The target is a DUF3261 domain-containing protein from Colwellia.

Target sequence: MSLLISACSLIKNDQAVTDFYQLQPLPYALKNKTYLESLTFEQKDKRTLLTQIETQEHTLSLGAMTYSGLPIMQAKWESNKGLIGFSSAVFDESMVLRIIRDIQLIKWPDSDVSNGLLAGYQVTTTQKNSVEGVREITQLGETVISITYTKQKIVLSNITEQYQLTIEQVNE

Starting binder: MRKRREDMTPGEAMSAALEIVDRFDQLPPPTDPAERRLLLRALRAFVRLMAEGDDLVDAAFDAFRDAQGDEEAQERLVDALERR

Co-folded model of the target and the binder:
């Protein structure tokens, strides 16, 4: 009869958005930051959005537009509460949470990412220098996500979900 | 997309969602540096409303959508938001 309890708990916890990773609080080092970035999603074709991320003490605010100024998404996420507001022309809540997950997998330190991984998953980061390196998330030794950091861009390849996300800093 | 959502990977679903954008975003990116700077200001103003918890954020979303491709309307909207 445990099934009824399991269904009720799923309804209340938005922070556990994926089956391998639970979203983690905003780390101290990433508070009060602004990131102006282009995000390119690639599955079959490429689609690029102009994105700004702003962090405060406990929140991450995310907005995205096309390069012609069409707003695509806005979201506000709060540590230990989850998504506290969003609207989007095309994304549902789960897609917004997956974007936030990828931001965390890219930007959160190893220990914070590791704290969010379910059993059987591991994160490792191998740095070539202060900027460049590779982060991998593995399940029992098999890579499920690979993130490559270079001076020009960051490329997240999600093998299991079959997409690639490229982040490039936008110069004003 | 038809009746294929339950058979899609999350990446395929994201790509399908982004294909819908093409129906609304038929304008080329700006090549004029002034238009590009206005776009960046618009994005910053948009995100700041949300970050500050301003209850105008949904109205701003609609206003920017309606101003797409109209530089004068975009500039008026951005100017107004920056003054708040």
């Amino acid at each position: 009869m445990s099934l009824l309890i399991s269904a009720c708990s799923l309804i209340k916890n938005d922070q556990a958005v994926t089956d391998f990773y639970q979203l983690q609080p905003l780390p101290y080092a990433l508070k009060n930051k602004t990131y102006l970035e282009s995000l390119t999603f690639e599955q079959k074709d490429k689609r690029t959005l102009l994105t700004q991320i702003e962090t405060q003490e406990h929140t991450l605010s995310l907005g995205a537009m096309t390069y012609s100024g069409l707003p695509i998404m806005q979201a506000k996420w709060e540590s230990n509460k989850g998504l506290i507001g969003f609207s989007s022309a095309v994304f549902d809540e789960s897609m917004v949470l997956r974007i936030i997950r990828d931001i965390q997998l890219i930007k959160w330190p190893d220990s914070d990412v590791s704290n969010g991984l379910l059993a059987g998953y591991q994160v490792t980061t191998t740095q070539k220098n202060s900027v460049e390196g590779v982060r991998e998330i593995t399940q029992l030794g098999e890579t499920v996500i690979s993130i490559t950091y270079t001076k020009q861009k960051i490329v997240l390849s999600n093998i299991t979900e079959q997409y690639q996300l490229t982040i490039e800093q936008v110069n004003e | 997309m038809r009746k294929r959502r339950e058979d899609m990977t999350p990446g395929e679903a994201m790509s399908a969602a982004l294909e819908i954008v093409d129906r609304f975003d038929q304008l080329p990116p700006p090549t004029d540096p002034a238009e590009r700077r206005l776009l960046l200001r618009a994005l910053r103003a948009f995100v700041r409303l949300m970050a500050e918890g301003d209850d105008l954020v949904d109205a701003a979303f609609d206003a920017f959508r309606d101003a797409q491709g109209d530089e004068e309307a975009q500039e008026r909207l951005v100017d107004a938001l920056e003054r708040r």

All structures and changes in binding described here were computed, not measured.

## Mutant 1

The binder received L27F and F64N. Its loop residue Leu27 had grazed target Ser68, while Phe64, in helix 3, lay against target Met65 and Pro71. The pair was predicted to diminish binding, so the starting design remained the baseline. Phe27 stayed marginal, and Asn64 hydrogen-bonded to the backbone of target Gly69, probably a poor exchange for the ring's nonpolar contact.

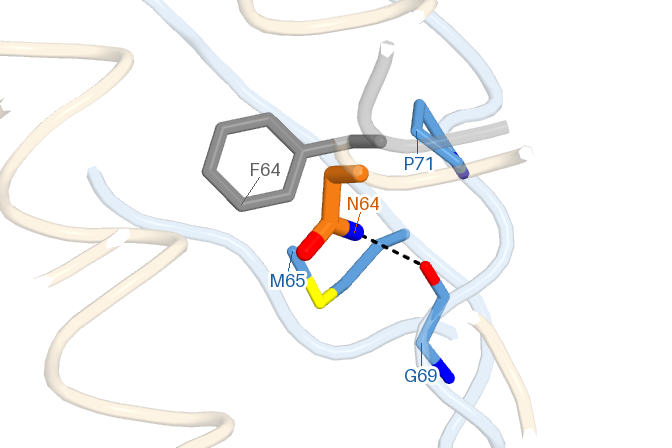
F64N near target Met65, Gly69 and Pro71, with the old side chain gray, the new one orange and target residues blue. The close-ups each come from a single predicted structure, whose polar contacts are dashed; the discussion ignores those that don't recur across predictions.

## Mutant 2

V47L and F64L replaced the same phenylalanine and a helix 2 valine seated among target Gln52, Glu54, Ser61 and Gly63. Predicted binding fell sharply. Leu64 found no lasting partner, and Leu47 met target Val90 instead of the valine's neighbors, suggesting that the longer side chain did not fit the original site.

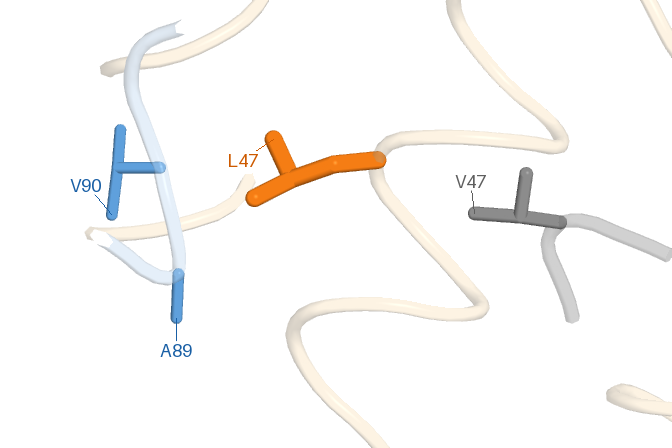
V47L near target Ala89 and Val90, with the old binder laid onto the new pose.

## Mutant 3

L18V shortened a helix 1 leucine that touched target Phe41, Arg47 and Phe91, and G53R replaced a loop glycine that brushed target Lys76. Binding was predicted to stay about the same, and the baseline stood. Neither new residue held a steady contact. Binder Phe24 and Gly69 gained contacts with target Thr66 and Ser68, respectively, which may have compensated.

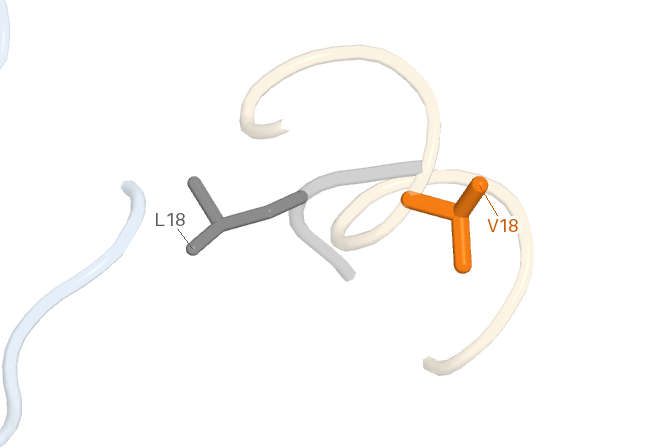
L18V, with the old binder laid onto the new pose and no target residue close enough to draw.

## Mutant 4

Next came M14F and L39I. Binder Met14, in helix 1, had rested on target Phe41, Phe91, Met95 and Ile99, and Leu39, in helix 2, on target Leu50 and Tyr67. The edits were predicted to boost binding, and this mutant became the baseline.

Phe14 kept the methionine's partners and added target Arg98 and Tyr163, while Ile39 touched Tyr67 and Gly69. A broad, rigid ring plausibly filled this aromatic-rich patch better than a flexible chain, although the two edits were not tested separately.

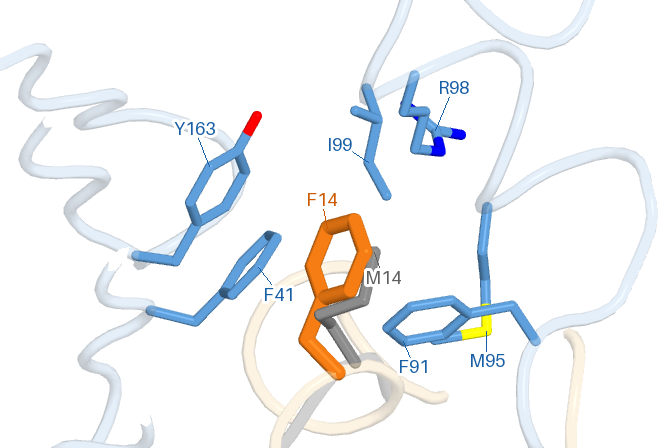
M14F among target Phe41, Phe91, Met95, Arg98, Ile99 and Tyr163.

## Mutant 5

This mutant combined A13H, L27R, F46Y and F61G. Binder Ala13 had touched target Met95, and Leu27 target Ser68. Phe46 had lain on target Met65, Pro71 and Gln74, and Phe61 on Pro71 through Gln74 and Ser88. Little change in binding was predicted, and the edits were not kept.

His13 and Tyr46 preserved the old contacts, whereas Arg27 and Gly61 barely reached the target. The contacts did not explain why losing the large ring at 61 was tolerated.

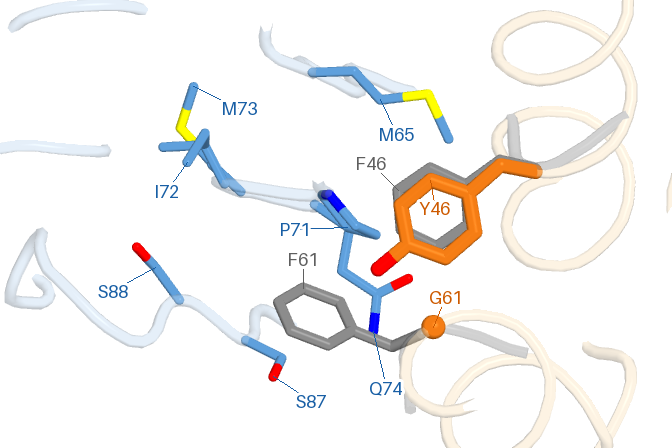
F46Y and F61G near target Met65, Pro71, Ile72, Met73 and Gln74.

## Mutant 6

F14I and V47F altered the binder's ring in the target's Phe41 and Phe91 patch and its valine beside target Ser61 and Gly63. Together they were expected to hurt binding badly. Ile14 retained only Phe41 and Met95, probably leaving the patch underfilled. Phe47 kept the valine's partners and added Leu62, but its bulk may have crowded the target's strands.

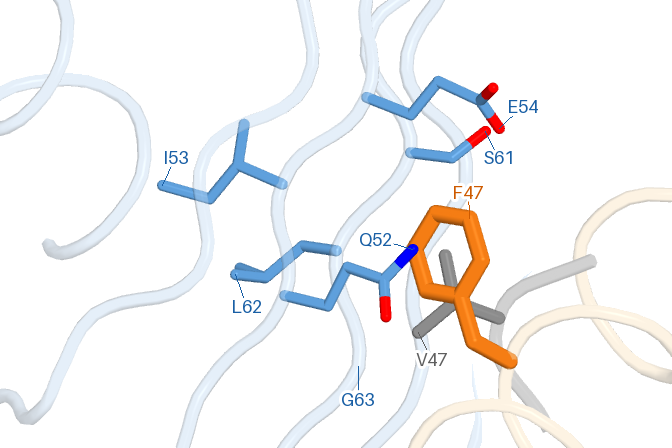
V47F against target Gln52, Glu54, Ser61, Leu62 and Gly63.

## Mutant 7

A17L enlarged a helix 1 alanine facing target Val90 and Phe91, and R65I replaced a helix 3 arginine lying on target Leu70 and Pro71. The mutant was predicted to diminish binding greatly. Ile65 kept the same partners and Leu17 added Met95, but binder Ile20 lost target Val90. Leucine may have wedged helix 1 away, or the β-branched isoleucine may have suited helix 3 poorly.

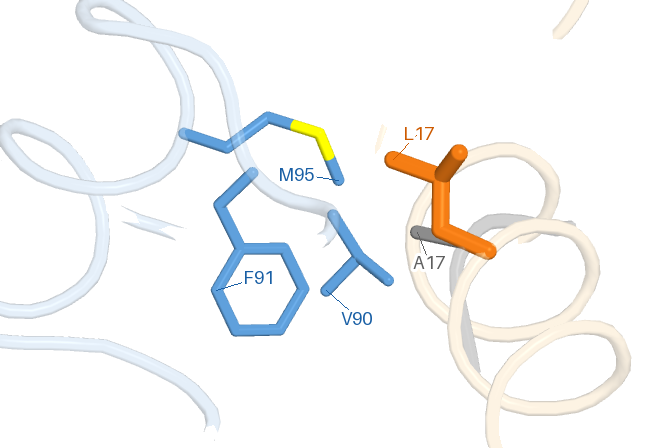
A17L beside target Val90, Phe91 and Met95.

## Mutant 8

The edits were T9A, A13V, P29M and R37Y. Binder Thr9 had hydrogen-bonded to target Gln162, Ala13 and Pro29 had touched target Met95 and Tyr67, respectively, and Arg37 had skimmed target Glu172. Predicted binding was essentially unchanged, so the baseline stayed.

Ala9 touched Gln162 without the hydrogen bond, Val13 stayed on Met95, Met29 moved to Leu70, and Tyr37 had no stable partner. The binder also shifted, perhaps balancing lost contacts with new ones.

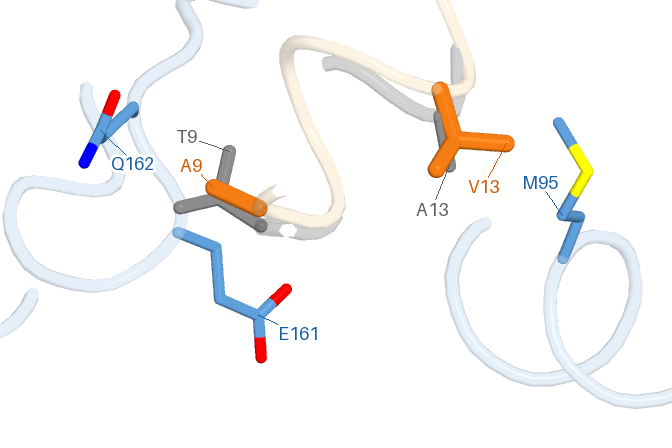
T9A and A13V near target Met95, Glu161 and Gln162.

## Mutant 9

A13L, P28D, L40R and F46M were made together. Binder Ala13 had contacted target Met95, and the loop residue Pro28 had no steady partner. In helix 2, Leu40 had met target Leu36, Leu50, Val170 and Glu172, and Phe46 had covered Met65, Pro71 and Gln74. The combination was expected to help binding and was carried forward as the baseline.

Leu13, Asp28 and Met46 only brushed target Met95, Ser68 and Met65, respectively, and Arg40 kept just Leu36. These sparse contacts did not account for the gain. Small adjustments elsewhere may have contributed, since binder Asp25 now reached target Leu70 and Met50 regained target Ser61.

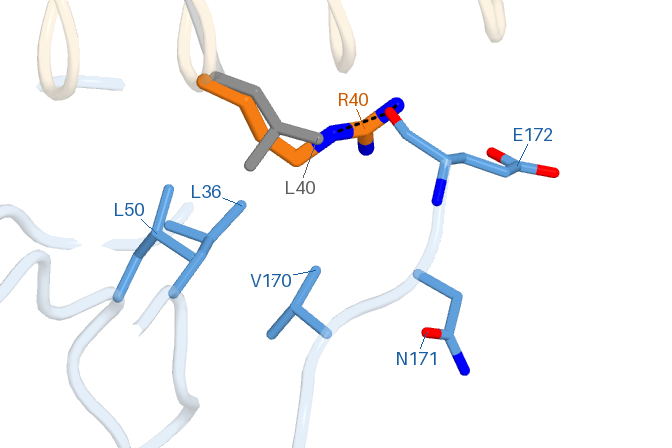
L40R near target Leu36, Leu50, Val170 and Glu172.

## Mutant 10

This mutant carried P10D, F14L, L18Q and Q68L. Binder Pro10 had rested on target Arg98 and Glu161, and Phe14 and Leu18 had shared target Phe41 and Phe91. Gln68 had touched target Leu70 and hydrogen-bonded to the Ser68 backbone. A large drop in binding was predicted.

Asp10 formed salt bridges with target Arg98 and Arg101, but Leu14 lost Phe91 and Ile99, Gln18 kept only Arg47, and Leu68 gave up the hydrogen bond. The new charge pairs apparently could not offset those losses.

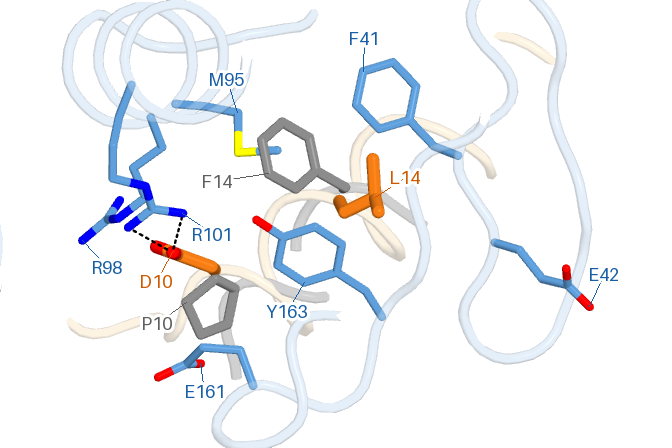
F14L and P10D near target Phe41, Met95, Arg98, Arg101, Glu161 and Tyr163.

## Mutant 11

F14W enlarged the binder's ring in the patch around target Phe41, and F24L replaced a helix 1 residue that grazed target Leu70. The edits were expected neither to help nor to hurt appreciably, and were left behind. Leu24 remained peripheral. Trp14 held Phe41, Phe91, Met95 and Ile99, suggesting that the patch accepted a larger aromatic without rewarding it.

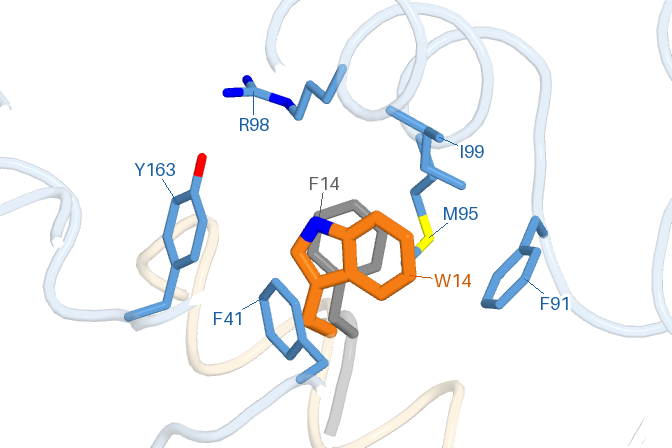
F14W among target Phe41, Phe91, Met95 and Ile99.

## Mutant 12

Here the edits were L18R, D28G, F61M and R65I. Binder Leu18 had touched target Phe41, Arg47, Leu49 and Phe91, and Asp28 had skirted target Ser68. Phe61 and Arg65 had shared target Pro71, also reaching Gln74 and Leu70, respectively. The set was predicted to diminish binding severely.

The binder shifted and Arg18 had no steady contact, possibly repelled by target Arg47. Gly28 grazed Tyr67, while Met61 and Ile65 kept their predecessors' partners. R65I, shared with mutant 7, remained another suspect.

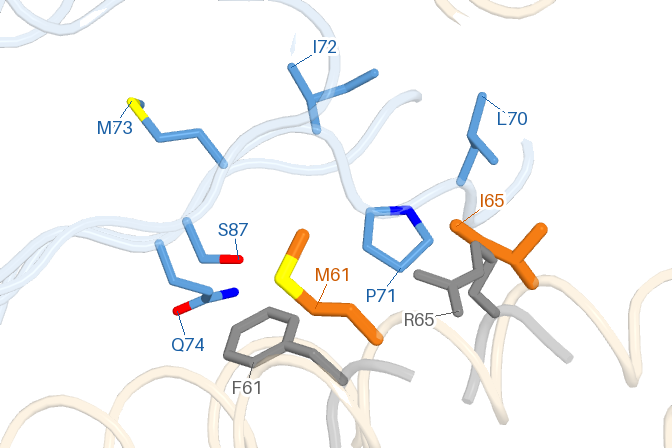
F61M and R65I near target Leu70, Pro71 and Gln74.

## Mutant 13

L18E put a negative charge in place of the binder leucine beside target Phe41 and Phe91, and V21I lengthened a helix 1 valine on target Ile72 and Val90. This was expected to hurt binding substantially. Ile21 kept its partners and added Arg47. Glu18 touched Arg47 but left the nonpolar residues and approached target Asp45, so like-charge repulsion probably compounded the lost packing.

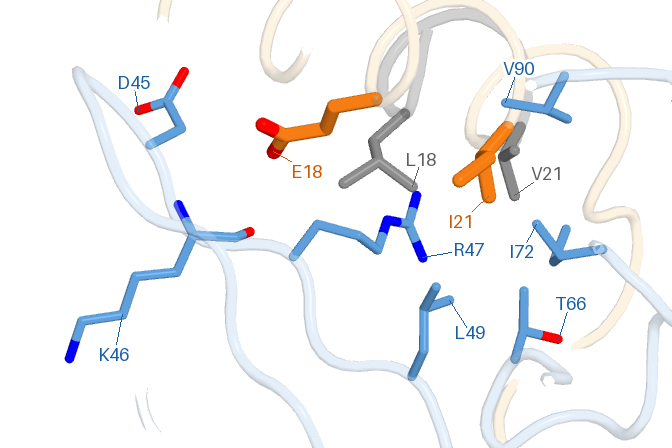
V21I and L18E near target Asp45, Arg47, Ile72 and Val90.

## Mutant 14

L18F changed that leucine again, and M50A trimmed a helix 2 methionine that lay across target Ser61, Gln74, Ala75 and Lys76, with a backbone hydrogen bond to Lys76. Predicted binding dropped steeply. The binder moved, Phe18 exchanged Phe41 for Val90, and Ala50 lost its hold on the target. Removing the long methionine may have unseated helix 2, though the ring could also have displaced helix 1.

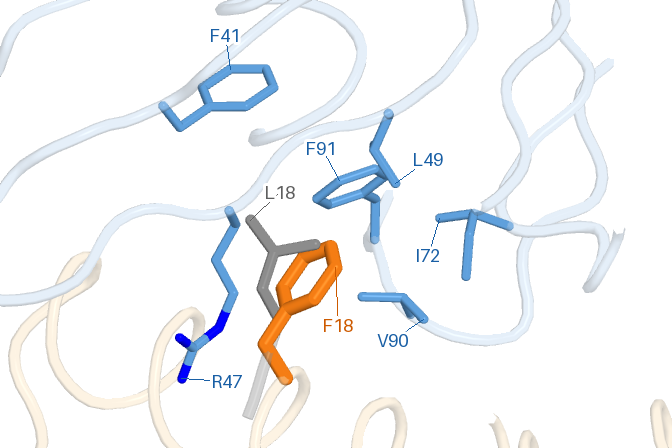
L18F among target Phe41, Arg47, Leu49, Val90 and Phe91.

## Mutant 15

F64V and Q68M replaced binder Phe64, then on target Met65 and Gly69, and Gln68, which met target Leu70 and hydrogen-bonded to the Ser68 backbone. The pair was predicted to diminish binding. Neither replacement made a lasting contact, probably because valine lacked the ring's reach and methionine lacked the amide.

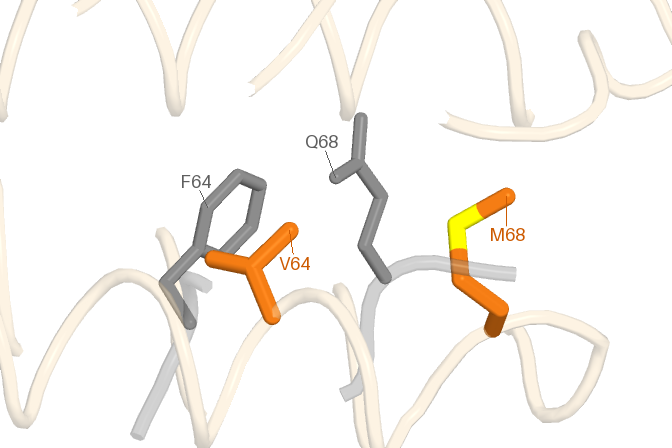
Q68M and F64V, with the old binder laid onto the new pose and no target residue close enough to draw.

## What the predictions favored

Mutant 9 was the best design, carrying A13L, M14F, P28D, L39I, L40R and F46M. It was predicted to bind far better than the start, with a confidently modelled interface.

Final binder: MRKRREDMTPGELFSAALEIVDRFDQLDPPTDPAERRLIRRALRAMVRLMAEGDDLVDAAFDAFRDAQGDEEAQERLVDALERR

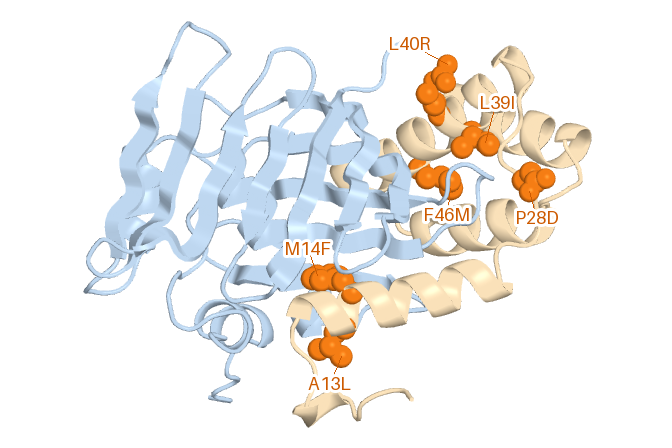
The final complex, with the target pale blue, the binder pale orange and side chains that differ from the start as orange spheres.

Because edits always came in groups, each preference remained an inference. On binder helix 1, the predictions favored an aromatic at 14 against target Phe41, Phe91, Met95 and Ile99, a small residue at 17, and leucine at 18, where valine was tolerated. On helix 2, they favored compact Val47 and long Met50 against the target's strands. Binder Phe64 and Arg65, with the amide of Gln68, suited the target's Met65 to Pro71 loop. Salt bridges from binder Asp22 and Arg48 to target Arg47 and Glu54 were present in the final model but never tested.

Binder positions 13 and 46 accepted varied side chains. The edits to avoid, judging by the predicted losses they accompanied, were branched aliphatics at 14, polar or bulky residues at 18, larger ones at 17 or 47, smaller ones at 50 or 64, isoleucine at 65 and nonpolar residues at 68.